# Design review: a nanobody against a Flavihumibacter cupin

## The starting design and how it sits

The starting design is a 120-residue nanobody (VHH) modelled against a cupin type-2 domain-containing protein from Flavihumibacter. All structures and binding changes described here are computed predictions, and none has been measured.

Target sequence: MLHLNDIPAKEFLPGLFGKMLHGESSTLGVWEIRKGAVIPEHSHVNEQITYITEGELQMTIGGKTTVFGPGNVQVIPPNVPHSGLALTDCRVIDSWTPVREAYR

Starting nanobody: QVQLVETGGGLVQAGGSLRLSCAASGNILNIIYSGWFRQAPGKQRELVAAIISRDRVYYADSVKGRFTISRDNTKGSVYLQMNSLKPEDTAVYYCAAVQSGEGFDFAFYWGRGTQVTVSS

Structure prediction before any mutation:
């Protein structure tokens, strides 16, 4: 059993701080995102599930822009381009399947 | 690799102005984000201003209307014009850049920082 406090945070992009837990088949990411931080448009082979727990995160997914607030969840299918802009400080949980190798 | 160097910091009286410059060198192709952050003693680094796309600029609420970020693509330089400075603006200011790589891998870079001190 691990506690989040035992997982070191890393700044993956300016203002985007993540803790990653890698299993055999998936990755869980726990993000703290500073207001104004940008997640540039990108895509990956992993199916991603995004869960906003705090704050307001503007996401563009497959060309559609929506503001996600606490409790919002979204499946981002494989290879779908997506980007984000934190309108407030945010806390976000992401999962990726298969393992998100770029974050190892 | 990209190297970022900040200049223009210093000591200024409250109400004064400073202009920070961030020079980028090395392989500066595909820089898709440029921003200014600051860190006061004992506090977390916070975003001040960023150029997040060709048409989009972000400012922290605490600096909006007083600070202006700009970019000179010819020189590869990013600037932060800071007007109406307050003692609360005292911090080390860092520039940051994000470079898009092959396969949408990102690299990001920090400068070493420049001190801004605003006396009351």
């Amino acid at each position: 059993m691990l506690h989040l406090n035992d997982i070191p945070a890393k700044e993956f992009l300016p203002g985007l701080f993540g803790k990653m837990l890698h299993g055999e088949s998936s990755t869980l990411g726990v993000w703290e995102i500073r207001k104004g931080a940008v997640i540039p448009e990108h895509s990956h082979v992993n199916e991603q599930i995004t869960y906003i727990t705090e704050g307001e995160l503007q996401m563009t997914i497959g060309g559609k822009t929506t503001v996600f607030g606490p409790g919002n969840v979204q499946v981002i299918p494989p290879n779908v381009p997506h980007s984000g802009l934190a309108l407030t400080d945010c806390r976000v949980i992401d999962s990726w399947t298969p393992v998100r190798e770029a974050y190892r | 690799q990209v190297q970022l160097v900040e200049t223009g910091g210093g000591l200024v009286q409250a109400g004064g102005s400073l202009r920070l410059s961030c020079a980028a060198s090395g392989n500066i192709l595909n820089i898709i984000y440029s921003g200014w952050f600051r860190q006061a003693p004992g506090k977390q680094r916070e975003l001040v201003a960023a150029i997040i796309s060709r048409d989009r600029v972000y400012y922290a609420d605490s600096v909006k209307g007083r600070f202006t970020i700009s970019r000179d693509n010819t020189k590869g330089s990013v600037y932060l014009q800071m007007n109406s400075l307050k003692p609360e603006d005292t911090a080390v200011y860092y520039c940051a850049a994000v470079q898009s790589g092959e396969g949408f891998d990102f690299a990001f870079y920090w400068g070493r920082g420049t001190q801004v001190t605003v006396s009351s």

Residues are numbered sequentially along each chain, without an antibody numbering scheme. The nanobody's CDR3 covers two stretches of the target, E11 to P14 and P40 to H42. Its V98 and F108 lie on the first, F104 lies on the second, and F106 spans both. In CDR1, I32 meets target P40, while Y33 meets target P14 and V38. CDR2 and the framework extend the interface toward target R34, K35, G36 and L85.

Each design is made from the best one so far, called the parent, and is compared with it. All substitutions are in the nanobody.

## CDR3 around target L13 and H42

The F104G substitution in CDR3 enhances predicted affinity for the target. The phenylalanine rests against target H42, whereas glycine gives up that contact and forms a backbone hydrogen bond to target R100. Its flexibility plausibly lets the loop turn toward the arginine. Although nanobody A96 loses target P14 and W110 loses target E11, this design becomes the parent.

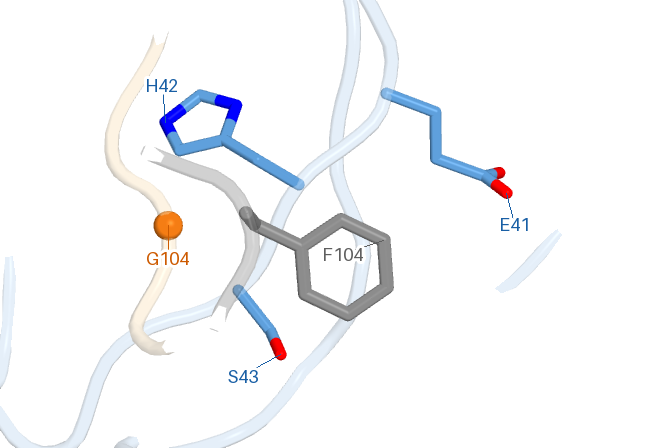
F104G beside target E41, H42 and S43, with the old side chain in gray, the new residue in orange and the target's residues in blue. In every panel, a dashed line is a polar contact in that particular model; the discussion ignores those that don't recur across predictions.

Under F108L, further along CDR3, the interface is predicted to become stronger. Leucine keeps the ring's contacts with target E11, L13 and P14 but drops F12. Nanobody G103 gains a backbone hydrogen bond to target R100 and D105 meets target A102, while contacts with target R34, G36 and V38 are lost. The smaller side chain may let the nanobody settle toward the arginine. F108L is carried forward with F104G.

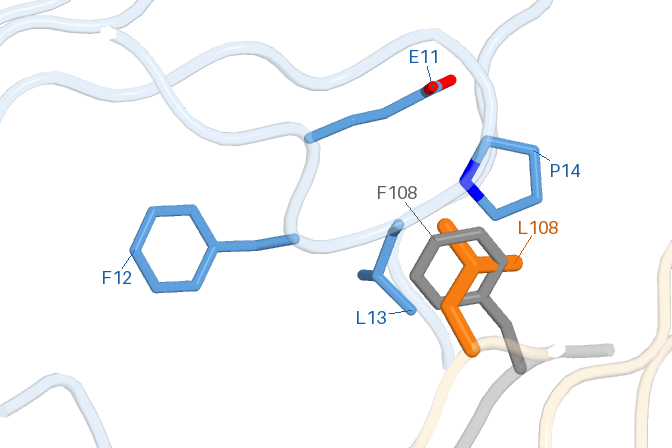
F108L beside target E11, F12, L13 and P14.

My expectation is that L108I weakens binding. Isoleucine still touches target L13 and P14 but trades E11 for F12, and nanobody Y33, L47 and Y58 return to the surface at target V38 and G36. Since the two side chains are the same size, branching next to the backbone probably spoils the fit. Leucine stays.

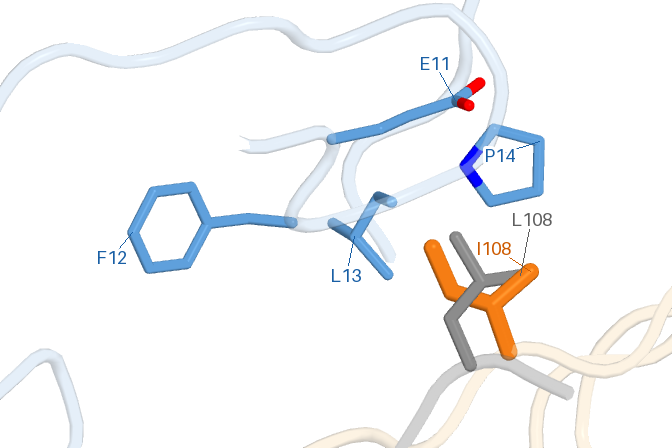
L108I with target E11 through P14.

The F106E substitution sharply reduces predicted affinity. This CDR3 phenylalanine bridges target L13, P40 and H42, and with glutamate the nanobody cannot be placed reliably on the target. Replacing a ring with a charge on this largely nonpolar surface is the likely cost, and the parent is unchanged.

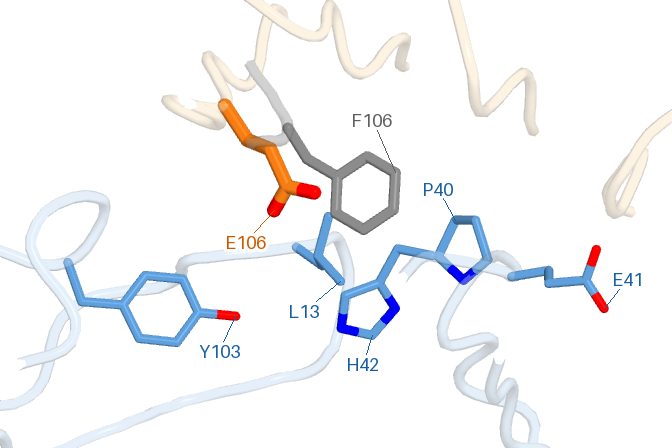
F106E among target L13, P40, E41, H42 and Y103.

With G104D, the modelled interface becomes weaker. In the parent, the glycine backbone hydrogen bonds to target R100 and to the backbone of target S43. Aspartate instead lies against target H44 and forms a salt bridge with R100, while nanobody G103 loses its own bond to that arginine. The charge pair apparently does not repay the lost backbone bonds, so glycine stays.

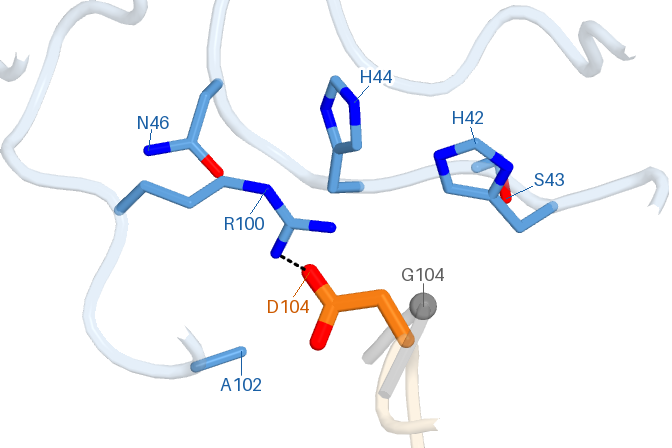
G104D with target H42, S43, H44, R100 and A102.

I expect V98A, near the start of CDR3, to weaken binding greatly. Valine sits against target L13 and P14, but alanine only grazes L13, probably leaving a gap over the hydrophobic patch. Renewed contacts with target G36 and V38 do not compensate, and valine is kept.

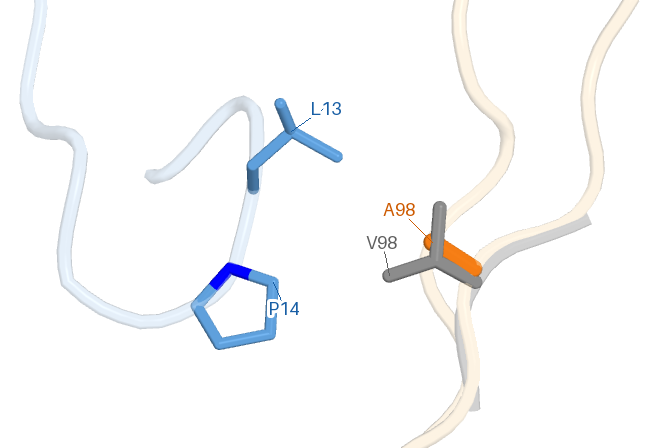
V98A facing target L13 and P14.

## CDR1 and CDR3 along target P40 to S43

Together, the I32P and F106Y substitutions greatly reduce predicted affinity. Both parent residues, one in CDR1 and one in CDR3, touch target P40, and the new design has no dependable docked arrangement. Proline could distort CDR1, or the tyrosine hydroxyl could be hard to bury, but the effects cannot be separated. Neither is kept.

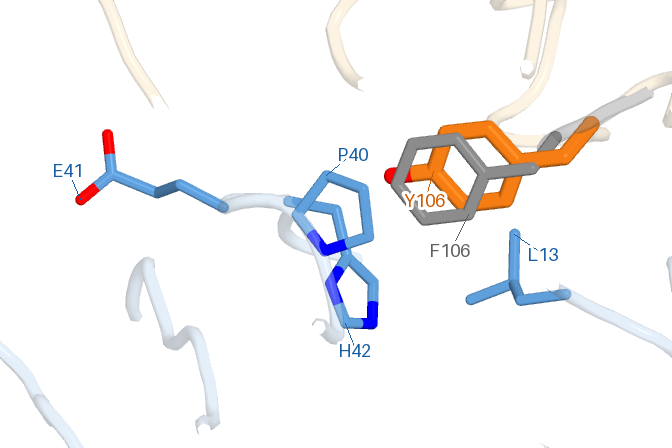
F106Y, from the design that also carries I32P, with target L13, P40, E41 and H42.

Under I32F alone, the interface is predicted to become far weaker. Isoleucine rests on target P40, whereas the phenylalanine design gives no trustworthy complex to inspect. The ring may be too bulky for this spot, and isoleucine remains.

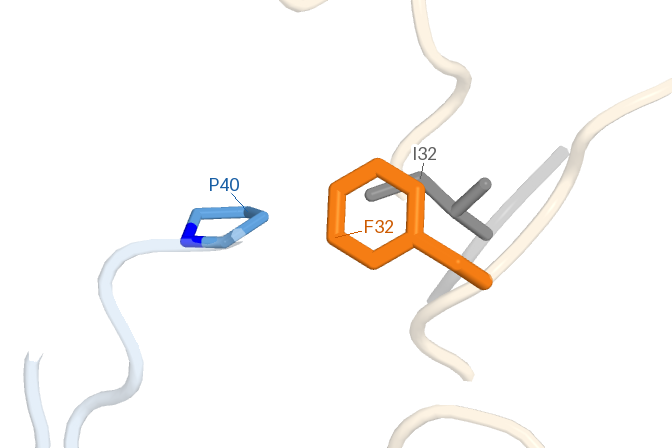
I32F next to target P40.

My prediction is that G104K weakens binding. Lysine merely brushes target S43, the glycine's hydrogen bonds to target S43 and R100 disappear, and nanobody G103 again lets go of the arginine. With phenylalanine, aspartate and lysine all trailing glycine, backbone freedom seems to matter more here than charge. The parent stands.

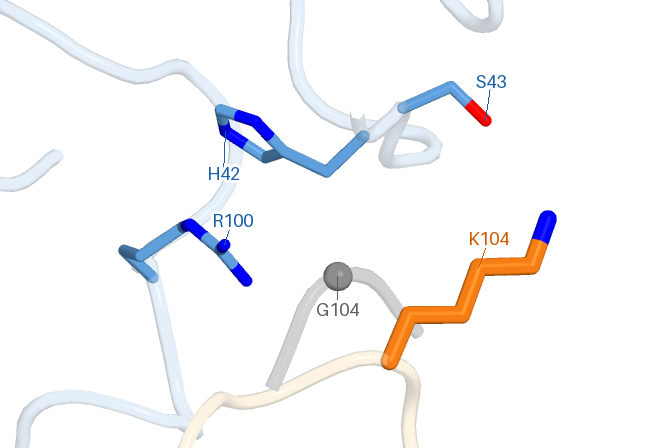
G104K near target H42, S43 and R100.

The F106L substitution reduces predicted affinity. Leucine holds on to target L13 and H42 but no longer reaches P40. Hydrophobic character apparently preserves part of the fit, while the broader ring is needed to span the site. Phenylalanine stays.

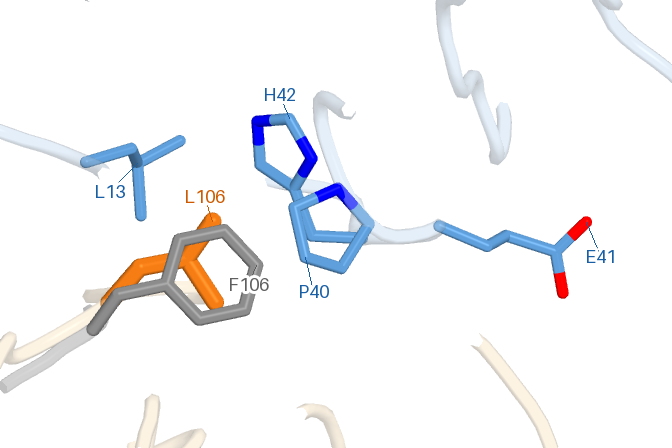
F106L with target L13, P40, E41 and H42.

## The loops facing target L13, P14 and R100

With G103F and L108S together in CDR3, the modelled interface becomes weaker. F103 makes no lasting contact, positions 103 and 104 both lose their bonds to target R100, and nanobody D105 leaves target A102. Serine only skims target F12, L13 and P14, on the stretch that leucine covers closely. Contacts with target G36 and V38 reappear. Either substitution could be responsible, and both are dropped.

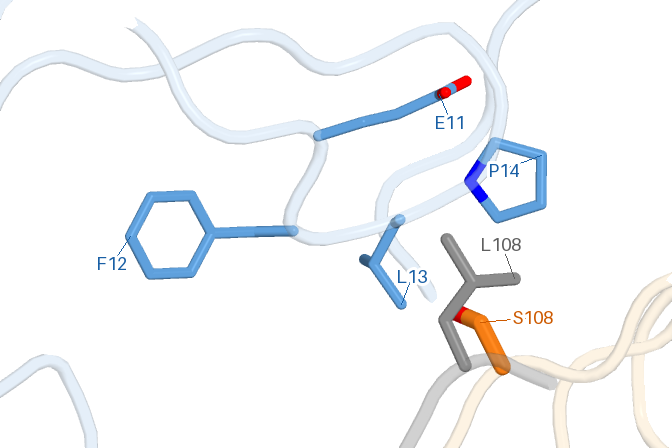
L108S, from the design that also carries G103F, with target E11 through P14.

I expect L108W to weaken binding severely. Leucine's fit against target E11, L13 and P14 gives way to a complex too uncertain to interpret. The indole is probably too large for the site, consistent with leucine outperforming phenylalanine, and it is not retained.

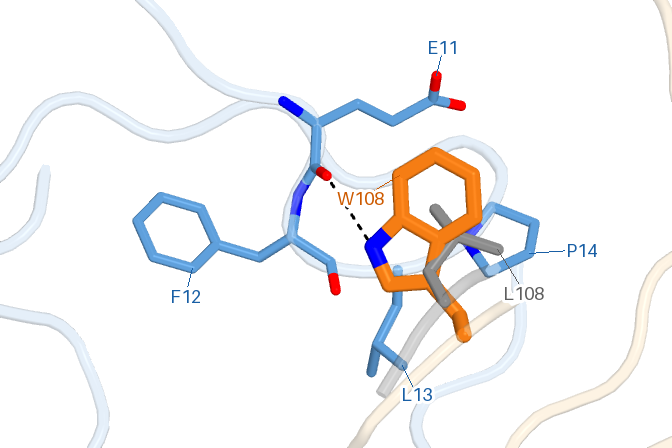
L108W beside target E11, F12, L13 and P14.

The paired Y33W and L108Y substitutions greatly reduce predicted affinity. Both parent residues touch target P14, and with both enlarged the nanobody finds no reliable placement. Crowding around the proline is plausible, although the design isolates neither change. The parent is kept.

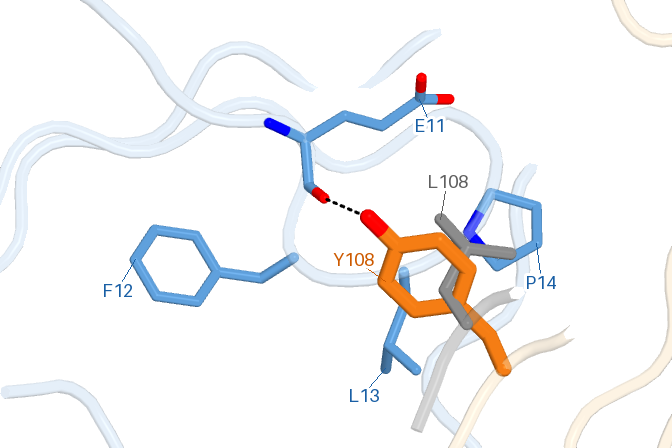
L108Y, from the design that also carries Y33W, with target E11 through P14.

Under G103H in CDR3, the interface is predicted to become stronger. Histidine makes the same backbone hydrogen bond to target R100 as glycine, so the contacts do not explain the gain. This design becomes the parent.

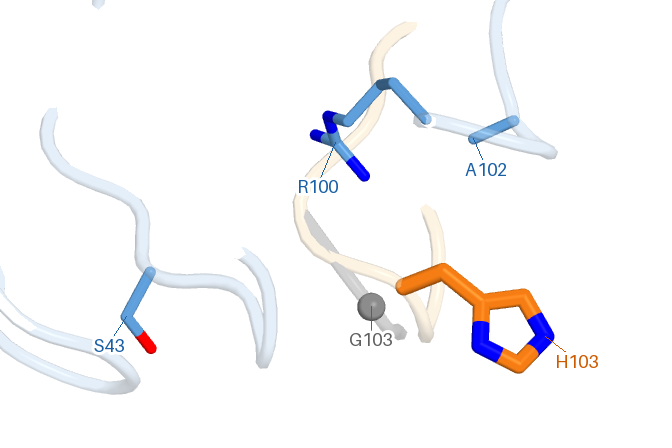
G103H near target S43, R100 and A102.

My expectation is that F106W weakens binding substantially. Tryptophan keeps target L13 and H42 but exchanges P40 for I39, and nanobody G104 loses its bond to target R100. The larger ring may displace the neighbouring backbone. Phenylalanine is retained.

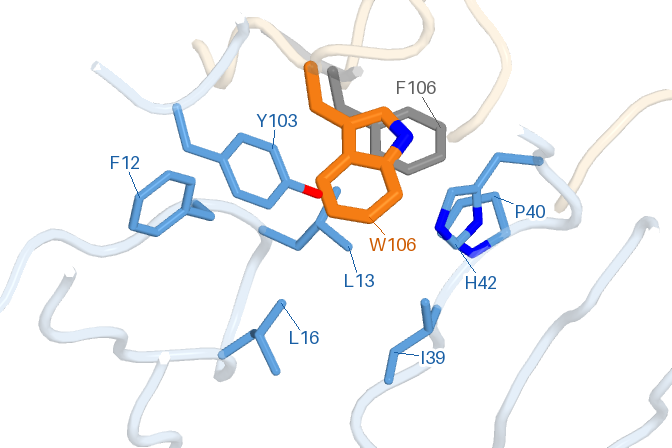
F106W among target L13, I39, P40, H42 and their neighbours.

## The CDR2 flank and the target E11 to P14 stretch

The S34N and Y58L substitutions together enhance predicted affinity. Position 34 in CDR1 has no persistent target contact as either serine or asparagine. In CDR2, tyrosine lightly touches target G36, while leucine also brushes V38 and L85. These faint contacts do little to explain the gain, and neither substitution can be credited alone. Both are carried forward.

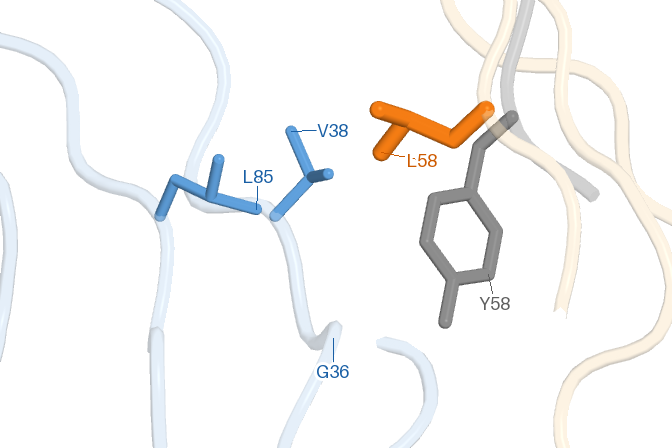
Y58L, from the design that also carries S34N, with target G36, V38 and L85.

Under L108F, which restores the starting residue, the modelled interface becomes far weaker. The ring adds target F12 to leucine's contacts, but nanobody Y33 loses target P14, and framework R45 loses the salt bridge it makes with target E11 in the parent. The extra bulk seems to come at its neighbours' expense, so leucine stays.

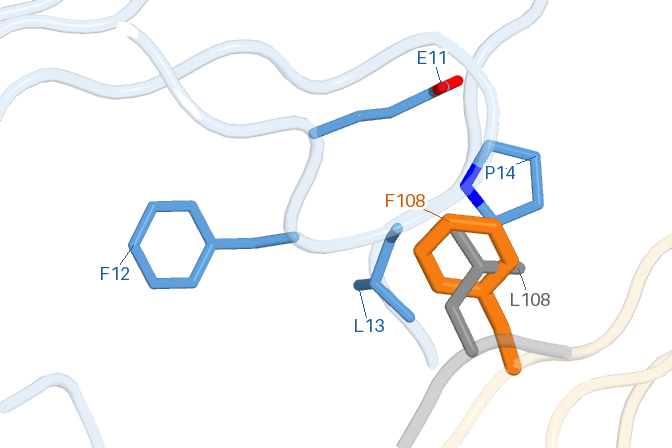
L108F beside target E11, F12, L13 and P14.

## The assembled interface

The best design carries S34N, Y58L, G103H, F104G and F108L. It is predicted to bind far better than the starting design, and its interface is modelled with confidence.

Final nanobody: QVQLVETGGGLVQAGGSLRLSCAASGNILNIIYNGWFRQAPGKQRELVAAIISRDRVLYADSVKGRFTISRDNTKGSVYLQMNSLKPEDTAVYYCAAVQSGEHGDFALYWGRGTQVTVSS

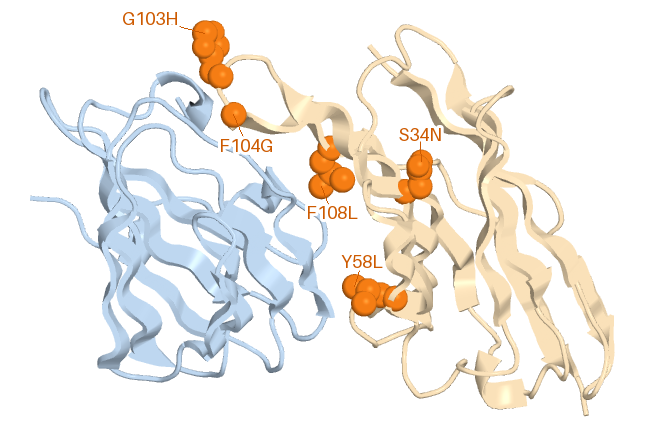
The whole final complex, with the target in pale blue, the nanobody in pale orange and the side chains that differ from the start as orange spheres.

The predictions favor closely sized hydrophobic side chains over target L13, P14 and P40. On the nanobody, that means isoleucine at 32, valine at 98, phenylalanine at 106 and leucine at 108. Nanobody Y33, F37 and W110 also surround target P14, and R45 pairs with target E11, although none of these is varied alone.

Near target R100, the predictions favor backbone hydrogen bonds, with histidine at nanobody position 103 and glycine at 104. Nanobody N34 and L58 are supported only as a pair.

They argue against aromatic rings or isoleucine at nanobody position 108, phenylalanine at 32, alanine at 98, and charged or bulky residues at 104. At 106, smaller, larger and charged replacements all fall short of phenylalanine. A new salt bridge or an extra ring contact is best avoided when it costs the hydrogen bonds and packing around it.